# Nanobody substitutions at the surface of Somatic embryogenesis receptor kinase 1

The target is Somatic embryogenesis receptor kinase 1 from Pentapetalae, possibly a single domain of it.

Target sequence: MGSLSRLILSHNPLGGKIPESLGKLGNLFALELQGNGLSGEIPKEPTEAKNLGIVKLSENGLSGEIPEGILNLENLKEFDVSRNELSGKIPRYKIKLSASSFAGNPGLCGDPLAPCNN

Starting nanobody, numbered sequentially from its first residue: QVQLQESGGGLVQAGGSLRLSCAASGSTDGIYLMGWYRQAPGKEREQVAGIFLGDPYNYADSVKGRFTISRDNDTVYLQMNSLKPEDTAVYYCAAARILSPSDYDNGLYWGQGTQVTVSS

Backbone model:
Amino acid sequence: MGSLSRLILSHNPLGGKIPESLGKLGNLFALELQGNGLSGEIPKEPTEAKNLGIVKLSENGLSGEIPEGILNLENLKEFDVSRNELSGKIPRYKIKLSASSFAGNPGLCGDPLAPCNN
Amino acid sequence: QVQLQESGGGLVQAGGSLRLSCAASGSTDGIYLMGWYRQAPGKEREQVAGIFLGDPYNYADSVKGRFTISRDNDTVYLQMNSLKPEDTAVYYCAAARILSPSDYDNGLYWGQGTQVTVSS
């Protein structure tokens, strides 16, 4: 486990939801699940995956709000949830992210996207 | 390198049971996600069930209560009870391997498939 840190399954016919227990992989650095037909919500908090630096979940059917805990991971360097069905206000985050990381989610609002109404 | 070998398929009457097995061999450390998929003629491949760190997840609605996924070491099983003709398909084993920091290869492996045929 100590030397194994990347989960790369992009562009495969996985479907279904992201397993909540993925957050228990404490050495995981890269989570790349883009283009898999995934549904449901992004797990709220990775309780043991505190070393995540790369999170790529684009081109799925993910819904709900972006968990604040993922955007505030201490080692986060790359984040992309574009082209999903996410909604709500984008949580505060520490790293520099462009609008392209969030684009293609009509229900999302807040920096770096257009301000929320309210 | 991971090789997946399915077994246990065959012909069974409706209402019957089958137990599929899939043994992973090769470089199997880091296989934390395994699962079963199926593909009926003229249809797209669909997930039947997954298992992560020994915890089953994501059963297809059409099999809930009838199928049970389990894992023992590097072998994943699918116990299929109360089989119906619509369960007829090729069943594929899948495994995902978590890679080292220097690897950028896709970590997903597939078996060759095993035929399950349920007659009425």

The structures and binding effects described here were all computed, not measured.

## Position 52 in CDR2 and position 96 in CDR3

The first mutant carried glutamine in place of Phe52. In the baseline, this CDR2 phenylalanine lay against the target's Pro19, Ser21, Leu22 and Leu25. The mutant underperformed the baseline in silico, and the baseline kept Phe52. Its predicted pose was too uncertain for new contacts to be read. A likely reason is polarity: glutamine is a poor match for a patch made largely of proline and leucine.

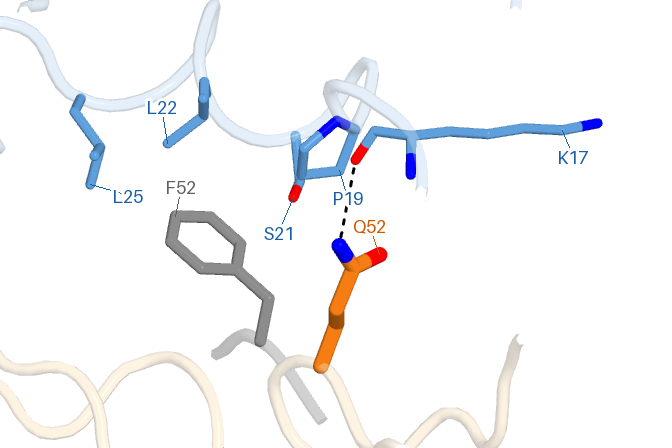
Glutamine in place of binder Phe52 (old side chain gray, new one orange), with target residues Lys17, Pro19, Ser21, Leu22 and Leu25 in blue. These views use one predicted model apiece and draw its polar contacts as dashes; the text goes by what most predictions agree on, which may be fewer bonds.

In CDR3, glutamine was placed at Ala96, a small residue that touched the target's Leu9. Predicted affinity fell, so alanine stayed. Again the model gave no reliable placement for the new side chain. Glutamine is both larger and more polar than alanine, and either property could be unwelcome beside a leucine.

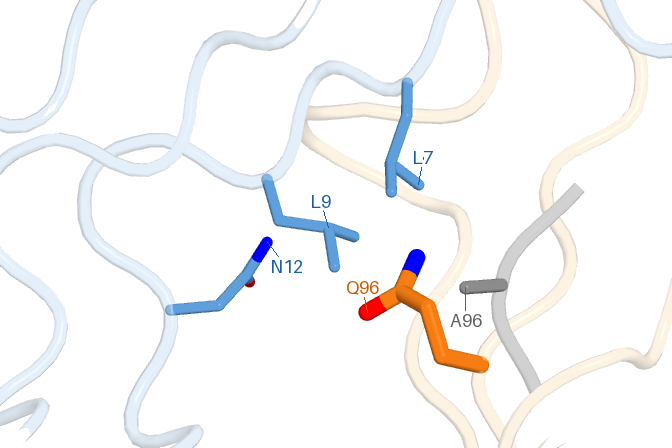
Glutamine in place of binder Ala96, shown with target residues Leu7, Leu9 and Asn12.

## CDR2 and CDR3 around target Gly16 to Pro19 and Ser5 to Arg6

The next mutant combined leucine in place of Tyr57, threonine in place of Leu99, glycine in place of Tyr104 and valine in place of Leu108. Tyr57, in CDR2, rested on the target's Pro19. In CDR3, Leu99 paired backbone to backbone with Ser5 and Arg6 and also covered Arg6 with its side chain; Tyr104 had no lasting contact, and Leu108 sat against Leu9 and Asn12. The mutant fell far short of the baseline in silico, and none of its substitutions was kept. No dependable interface was predicted. The set trimmed aromatic and nonpolar surface at several places, which may have weakened the modelled fit, but the combination cannot show which change mattered.

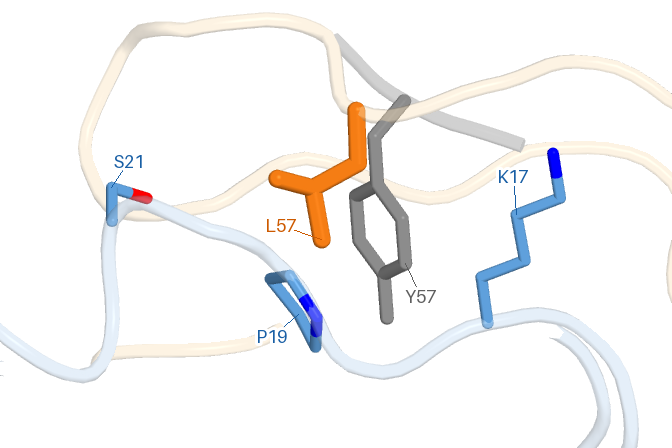
Leucine in place of binder Tyr57, laid onto the earlier design's pose, with target residues Lys17, Pro19 and Ser21.

Two arginines came next, in place of Asn58 in CDR2 and Pro101 in CDR3. Asn58 lay on the target's Gly16, while Pro101 made only light contact with Ser3, Ser5 and Arg6. This mutant underperformed in silico, and the baseline was unchanged. Its contacts could not be resolved with confidence. Both substitutions added positive charge close to basic target residues, Lys17 and Arg6, so repulsion is a plausible cause; the two effects remain unseparated.

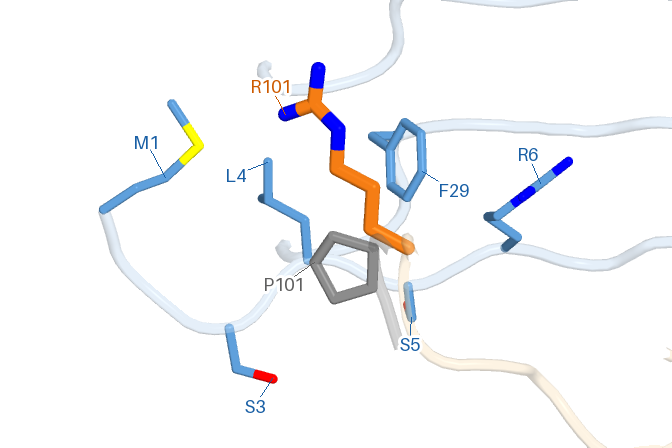
Arginine in place of binder Pro101, with target residues Met1, Ser3, Leu4, Ser5, Arg6 and Phe29.

Position 101 was then changed alone, with leucine in place of Pro101 and its light contacts to Ser3, Ser5 and Arg6. Predicted affinity rose, and Leu101 joined the baseline. The leucine settled against the target's Leu4, Arg6 and Phe29, and its backbone formed a hydrogen bond to Arg6. Elsewhere in CDR3, Asn106 gained a hydrogen bond to Asn12, and Leu108 reached Leu14. The nonpolar side chain probably suits Leu4 and Phe29 well.

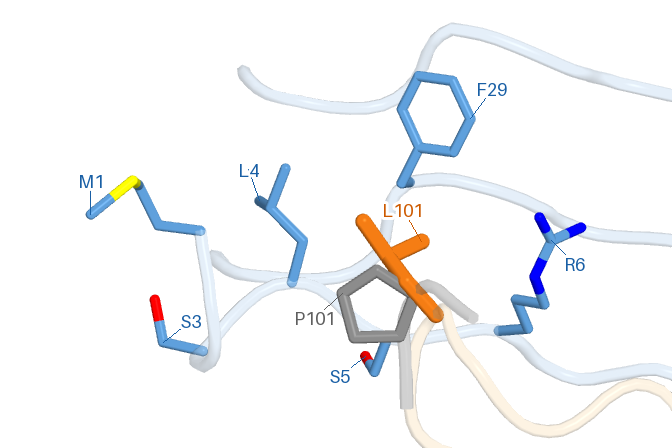
Leucine in place of binder Pro101, with target residues Met1, Ser3, Leu4, Ser5, Arg6 and Phe29.

Another mutant joined asparagine in place of Gly30 in CDR1 with three CDR3 substitutions: valine in place of Ile98, valine in place of Leu99 and aspartate in place of Ser100. Gly30 had no lasting contact. Ile98 packed against the target's Leu7 and Leu25, Leu99 paired with the backbone of Arg6 and touched Ile8, and Ser100 only grazed Leu4 and Arg6. The mutant outperformed the baseline in silico, and all four substitutions were carried forward.

The binder shifted in its predicted pose. Asn30 still had no lasting contact, Val98 met Leu4 and Leu7, and Val99 lost its steady contacts. Asp100 lay against Leu4 and Ser5, with side-chain hydrogen bonds to the backbone of Ser5 and Arg6 and another to Ser5 itself. Tyr32 exchanged Leu25 for Leu4, Asp55 reached Ser21, and the Asn106 side chain bonded to the backbone of Ile8; Leu53 lost Lys24 and Ala96 lost Leu9. The polar contacts of Asp100 may have helped, but its share of the gain cannot be isolated.

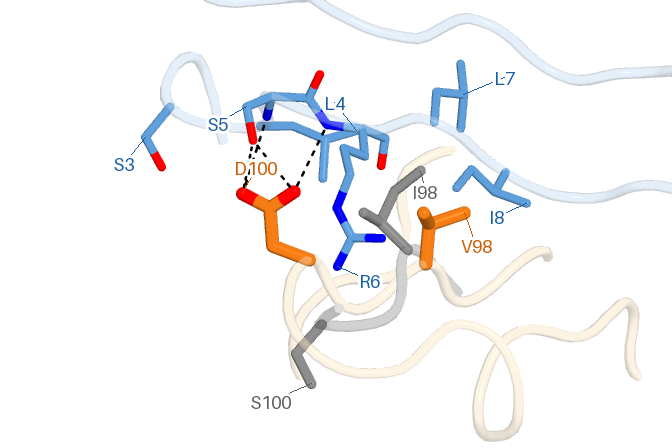
Valine in place of binder Ile98 and aspartate in place of Ser100, with the old binder laid onto the new pose beside target residues Ser3, Leu4, Ser5, Arg6, Leu7 and Ile8.

## CDR2 beside target Pro19 and Leu25

Tyrosine was tried in place of Leu53, a CDR2 residue in contact with the target's Leu25. In silico, the mutant underperformed by a wide margin, and Leu53 was retained. Tyr53 found no lasting partner, and the pose moved. Tyr32 returned to Leu25, Ala96 to Leu9, and Val99 to backbone pairing with Arg6, while Tyr32 and Val98 left Leu4 and Asp55 left Ser21. The larger, partly polar tyrosine may simply not fit where leucine did, though the mixed gains and losses do not fully account for so large a drop.

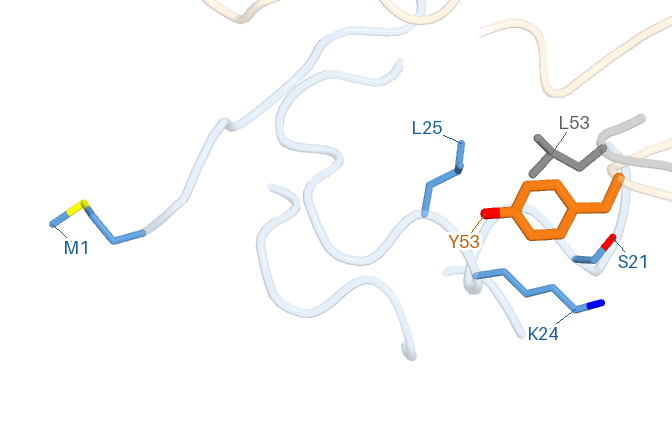
Tyrosine in place of binder Leu53, with target residues Met1, Ser21, Lys24 and Leu25.

Leucine in place of Tyr57 was now tested alone; the tyrosine still lay on Pro19. Predicted affinity dropped sharply, and Tyr57 stayed. The mutant's pose was not trustworthy enough to show what Leu57 touched. Since leucine is also nonpolar, the loss suggests that an aromatic ring matters against this proline.

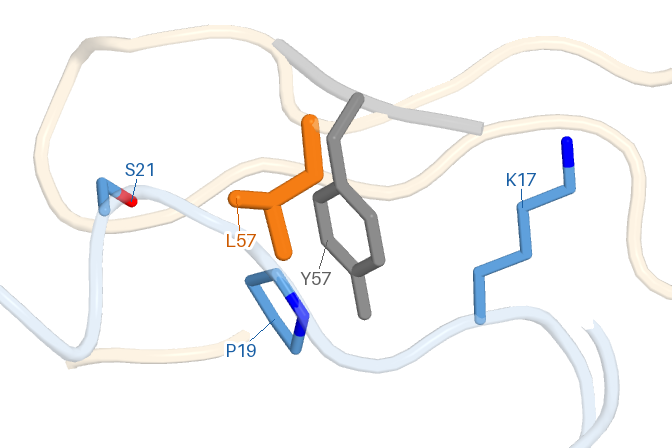
Leucine in place of binder Tyr57 as a lone substitution, laid onto the earlier design's pose, with target residues Lys17, Pro19 and Ser21.

## CDR3 positions 100 to 108 and their neighbours

A broader mutant had isoleucine in place of Leu33, arginine in place of Asn58, threonine in place of Asp100 and tyrosine in place of Asn106. Leu33, in CDR1, lightly touched the target's Leu14 and Pro19, and Asn58 lay on Gly16 and Lys17. Asp100 held its contacts with Leu4, Ser5 and Arg6, and the Asn106 side chain bonded to the backbone of Ile8. The mutant trailed the baseline badly in silico, and all four original residues remained. No firm interface emerged. Arginine near Lys17 again brought like charges together, one possible contributor among four changes.

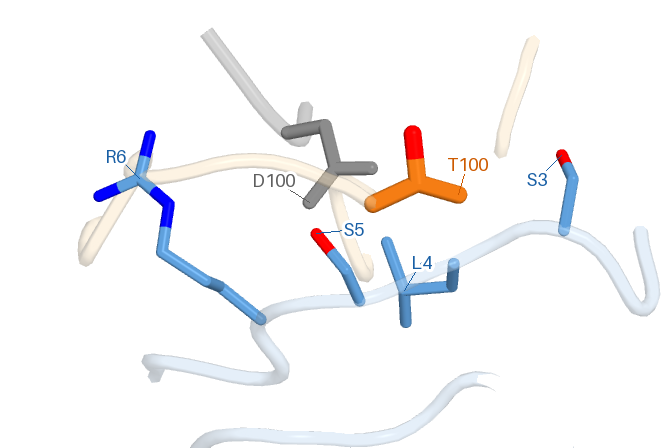
Threonine in place of binder Asp100, laid onto the earlier design's pose, with target residues Ser3, Leu4, Ser5 and Arg6.

Further along CDR3, leucine replaced Asn106 and valine replaced Leu108. Asn106 supplied the side-chain hydrogen bond to the backbone of Ile8; Leu108 covered Asn12, Pro13 and Leu14 and used its own backbone to bond to Asn12. Predicted affinity fell steeply, leaving the baseline as it was. The new contacts were too uncertain to describe. Leucine cannot replace asparagine's side-chain hydrogen bond, which may explain part of the loss, but the smaller Val108 could also have contributed.

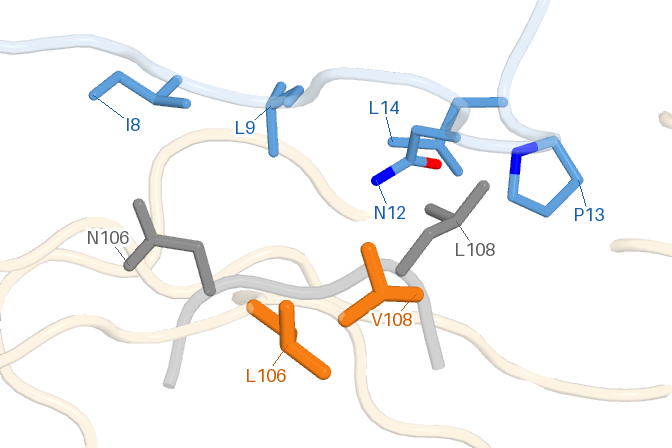
Leucine in place of binder Asn106 and valine in place of Leu108, with target residues Ile8, Leu9, Asn12, Pro13 and Leu14.

Another mutant paired lysine in place of Tyr32 in CDR1 with serine in place of Asp100, restoring the starting residue at position 100. Tyr32 touched Met1 and Leu4 and bonded through its side chain to the backbone of Met1, while Asp100 had its hydrogen bonds to Ser5 and Arg6. The mutant outperformed the baseline in silico, and both substitutions were adopted.

Lys32 now lay along the target's Leu25, and Ser100 made only slight contact with Leu4, Ser5 and Arg6. The Asn58 side chain gained a hydrogen bond to the backbone of Lys17 but left Gly16; Ala96 regained Leu9, Val98 swapped Leu4 for Ser5, and Asp55 lost Ser21. With hydrogen bonds lost at position 100, the contacts do not clearly explain the improvement, nor can the two substitutions be credited separately.

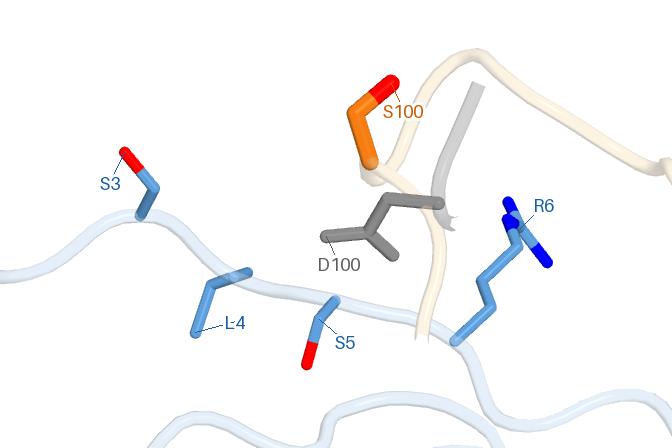
Serine in place of binder Asp100, with target residues Ser3, Leu4, Ser5 and Arg6.

## CDR2 positions 53 and 57 with CDR3 Tyr104

Glycine was placed at Leu53, which was still in contact with the target's Leu25. The mutant underperformed in silico, so the baseline kept its leucine. Gly53 had no lasting contact. Lys32 also lost Leu25, and Val98 lost Ser5 and Arg6, although the backbone of Asp103 gained a hydrogen bond to Arg6. Removing the nonpolar side chain beside Leu25 is the likeliest cause.

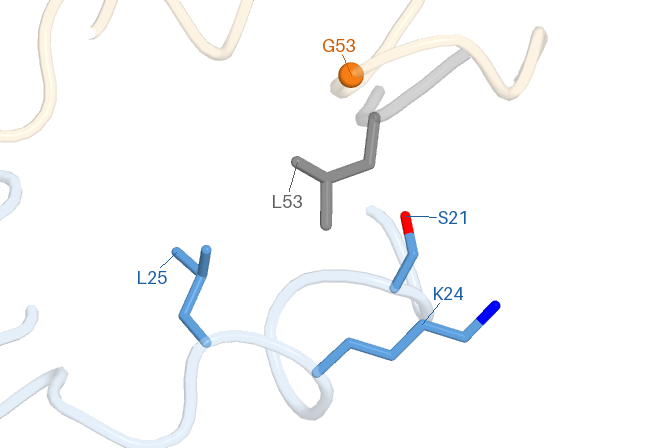
Glycine in place of binder Leu53, with target residues Ser21, Lys24 and Leu25.

Serine in place of Tyr57 was combined with methionine in place of Tyr104. Tyr57 rested on Pro19, and Tyr104 both packed against Arg6 and formed a hydrogen bond to it. This pair performed far worse than the baseline in silico, and both tyrosines stayed. Ser57 and Met104 kept only faint contact with Pro19 and Arg6. Leu53 lost Leu25 and Val98 lost Ser5 and Arg6, despite new backbone hydrogen bonds to Arg6 from Ser100, Asp103 and Asp105. Losing two aromatic side chains probably hurt, in proportions the pair cannot reveal.

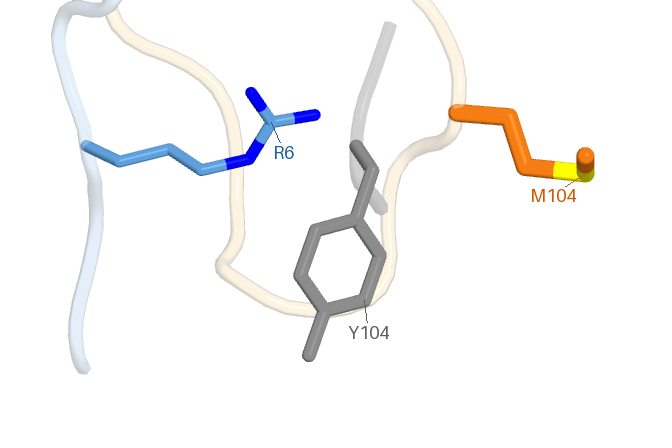
Methionine in place of binder Tyr104, with the old binder laid onto the new pose beside target residue Arg6.

## CDR1, CDR2 and CDR3 across the target surface

A mutant spanning all three loops had arginine in place of Lys32, tryptophan in place of Phe52, leucine in place of Gly107 and serine in place of Leu108. Lys32 lay on Leu25, Phe52 on Pro19, Ser21, Leu22 and Leu25, and Leu108 on Asn12 and Leu14; Gly107 paired backbone to backbone with Ile8. Predicted affinity fell heavily, and nothing was carried forward. The model offered no reliable pose. Extra bulk at positions 52 and 107 may have been hard to accommodate, but no single substitution can be blamed.

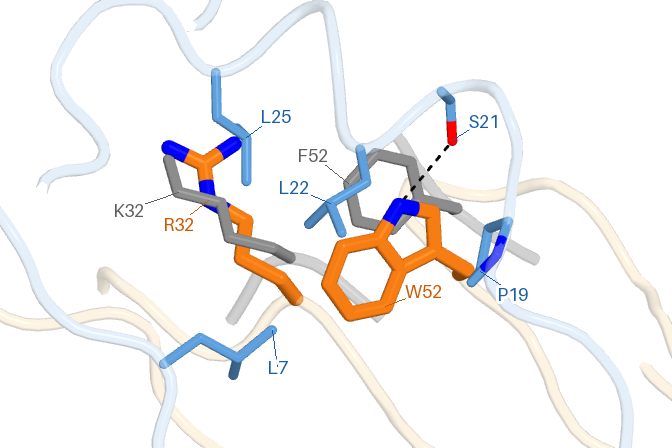
Tryptophan in place of binder Phe52 and arginine in place of Lys32, with target residues Leu7, Pro19, Ser21, Leu22 and Leu25.

Tyrosine in place of Ala96 was joined to methionine in place of Tyr104. Ala96 touched Leu9, and Tyr104 again both packed against and hydrogen-bonded to Arg6. The result was a large shortfall against the baseline in silico, which therefore did not change. Where the new side chains sat could not be judged. A tyrosine is much bulkier than the alanine it replaced and may have crowded Leu9, although the change at 104 may share responsibility.

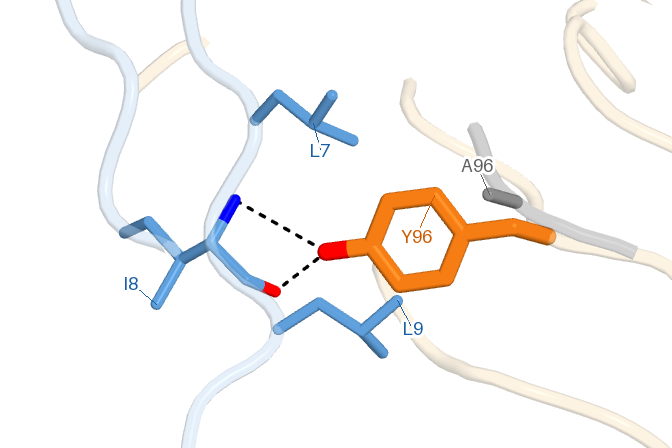
Tyrosine in place of binder Ala96, with target residues Leu7, Ile8 and Leu9.

Methionine was then tried in place of Phe52, alone, at the contact with Pro19, Ser21, Leu22 and Leu25. The mutant outperformed the baseline in silico, and Met52 was adopted. It kept the same target neighbours, and nearby Asp55 gained a hydrogen bond to Ser21. Methionine preserves a nonpolar side chain at this patch; the new Asp55 contact may account for some of the advantage over phenylalanine.

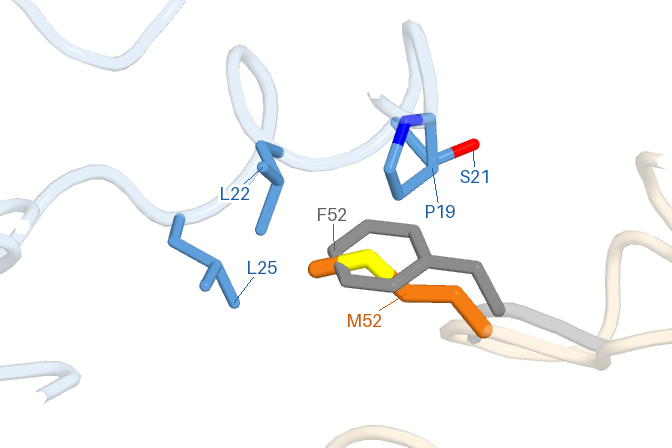
Methionine in place of binder Phe52, with target residues Pro19, Ser21, Leu22 and Leu25.

One mutant combined aspartate in place of Leu53, tryptophan in place of Asn58, valine in place of Ala96 and glutamine in place of Val99. Leu53 lay against Lys24 and Leu25. Asn58 packed on Lys17 and bonded through its side chain to that residue's backbone, Ala96 touched Leu9, and Val99 paired with the backbone of Arg6 while packing against it. Predicted affinity fell by a large margin, and the baseline stood.

Asp53 had no lasting contact. Trp58 lay on Gly16 and Lys17, Val96 still met Leu9, and Gln99 kept the backbone pairing but not the packing. Gln47 gained a side-chain hydrogen bond to the backbone of Gly16, whereas Asp55 lost its hydrogen bond to Ser21 and its salt bridge with Lys24, and Val98 lost Ser5. Charged Asp53 is a poor substitute for leucine beside Leu25, a likely but unisolated part of the loss.

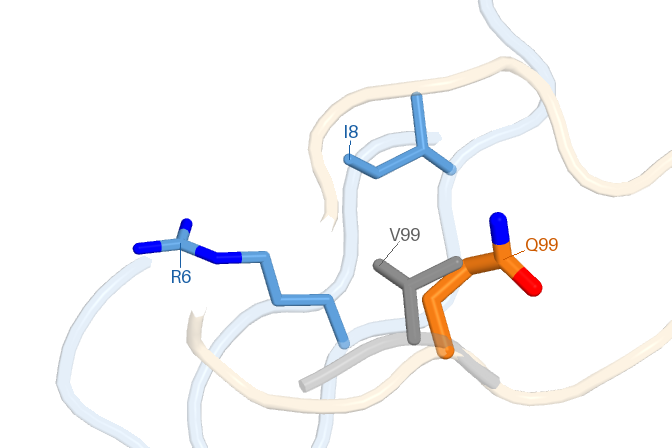
Glutamine in place of binder Val99, with target residues Arg6 and Ile8.

## The assembled interface

The best design overall was the Met52 mutant, which far outperformed the starting nanobody in silico. It differed from the start by Asn30, Lys32, Met52, Val98, Val99 and Leu101, with serine at position 100 as at the beginning.

Final nanobody sequence: QVQLQESGGGLVQAGGSLRLSCAASGSTDNIKLMGWYRQAPGKEREQVAGIMLGDPYNYADSVKGRFTISRDNDTVYLQMNSLKPEDTAVYYCAAARVVSLSDYDNGLYWGQGTQVTVSS

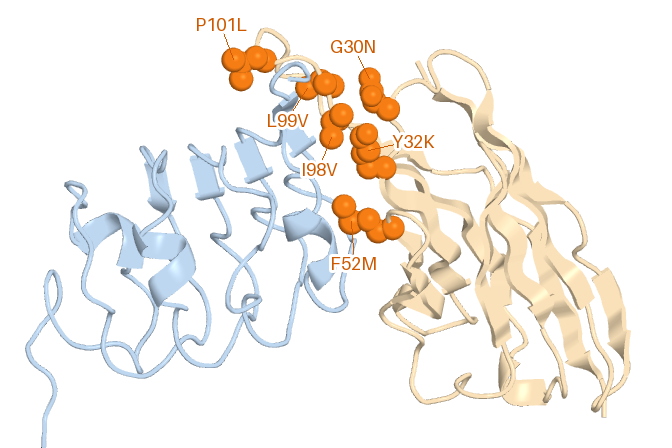
The whole final complex, with the target in pale blue, the binder in pale orange and the side chains that differ from the start as orange spheres.

## What this target wants from a binder

The predictions favor a nonpolar CDR2 surface over the target's Pro19, Leu22 and Leu25. At position 52, methionine was preferred to phenylalanine, and glutamine was disfavored. Position 53 calls for leucine: tyrosine and glycine each lost when tested alone. Position 57 calls for tyrosine against Pro19, since even leucine alone was strongly disfavored.

In CDR3, leucine at 101 is favored near Leu4 and Phe29, and a small alanine at 96 beside Leu9. Glutamine lost there alone; valine and tyrosine lost only in company. Tyr104 near Arg6, Asn106 with its polar contacts, Gly107 pairing with Ile8 and Leu108 near Leu14 all look worth keeping, but their replacements were tested only in combinations. The same doubt covers Lys32, Val98 and Val99, which arrived with other changes. Position 100 is unsettled, because aspartate and serine each came in with a favorable group.

The predictions advise against polar replacements at 52 and a missing side chain at 53. They also urge caution, with less certainty, about aspartate at 53, bulky residues at 96, and arginine at 58 or 101, near the target's Lys17 and Arg6.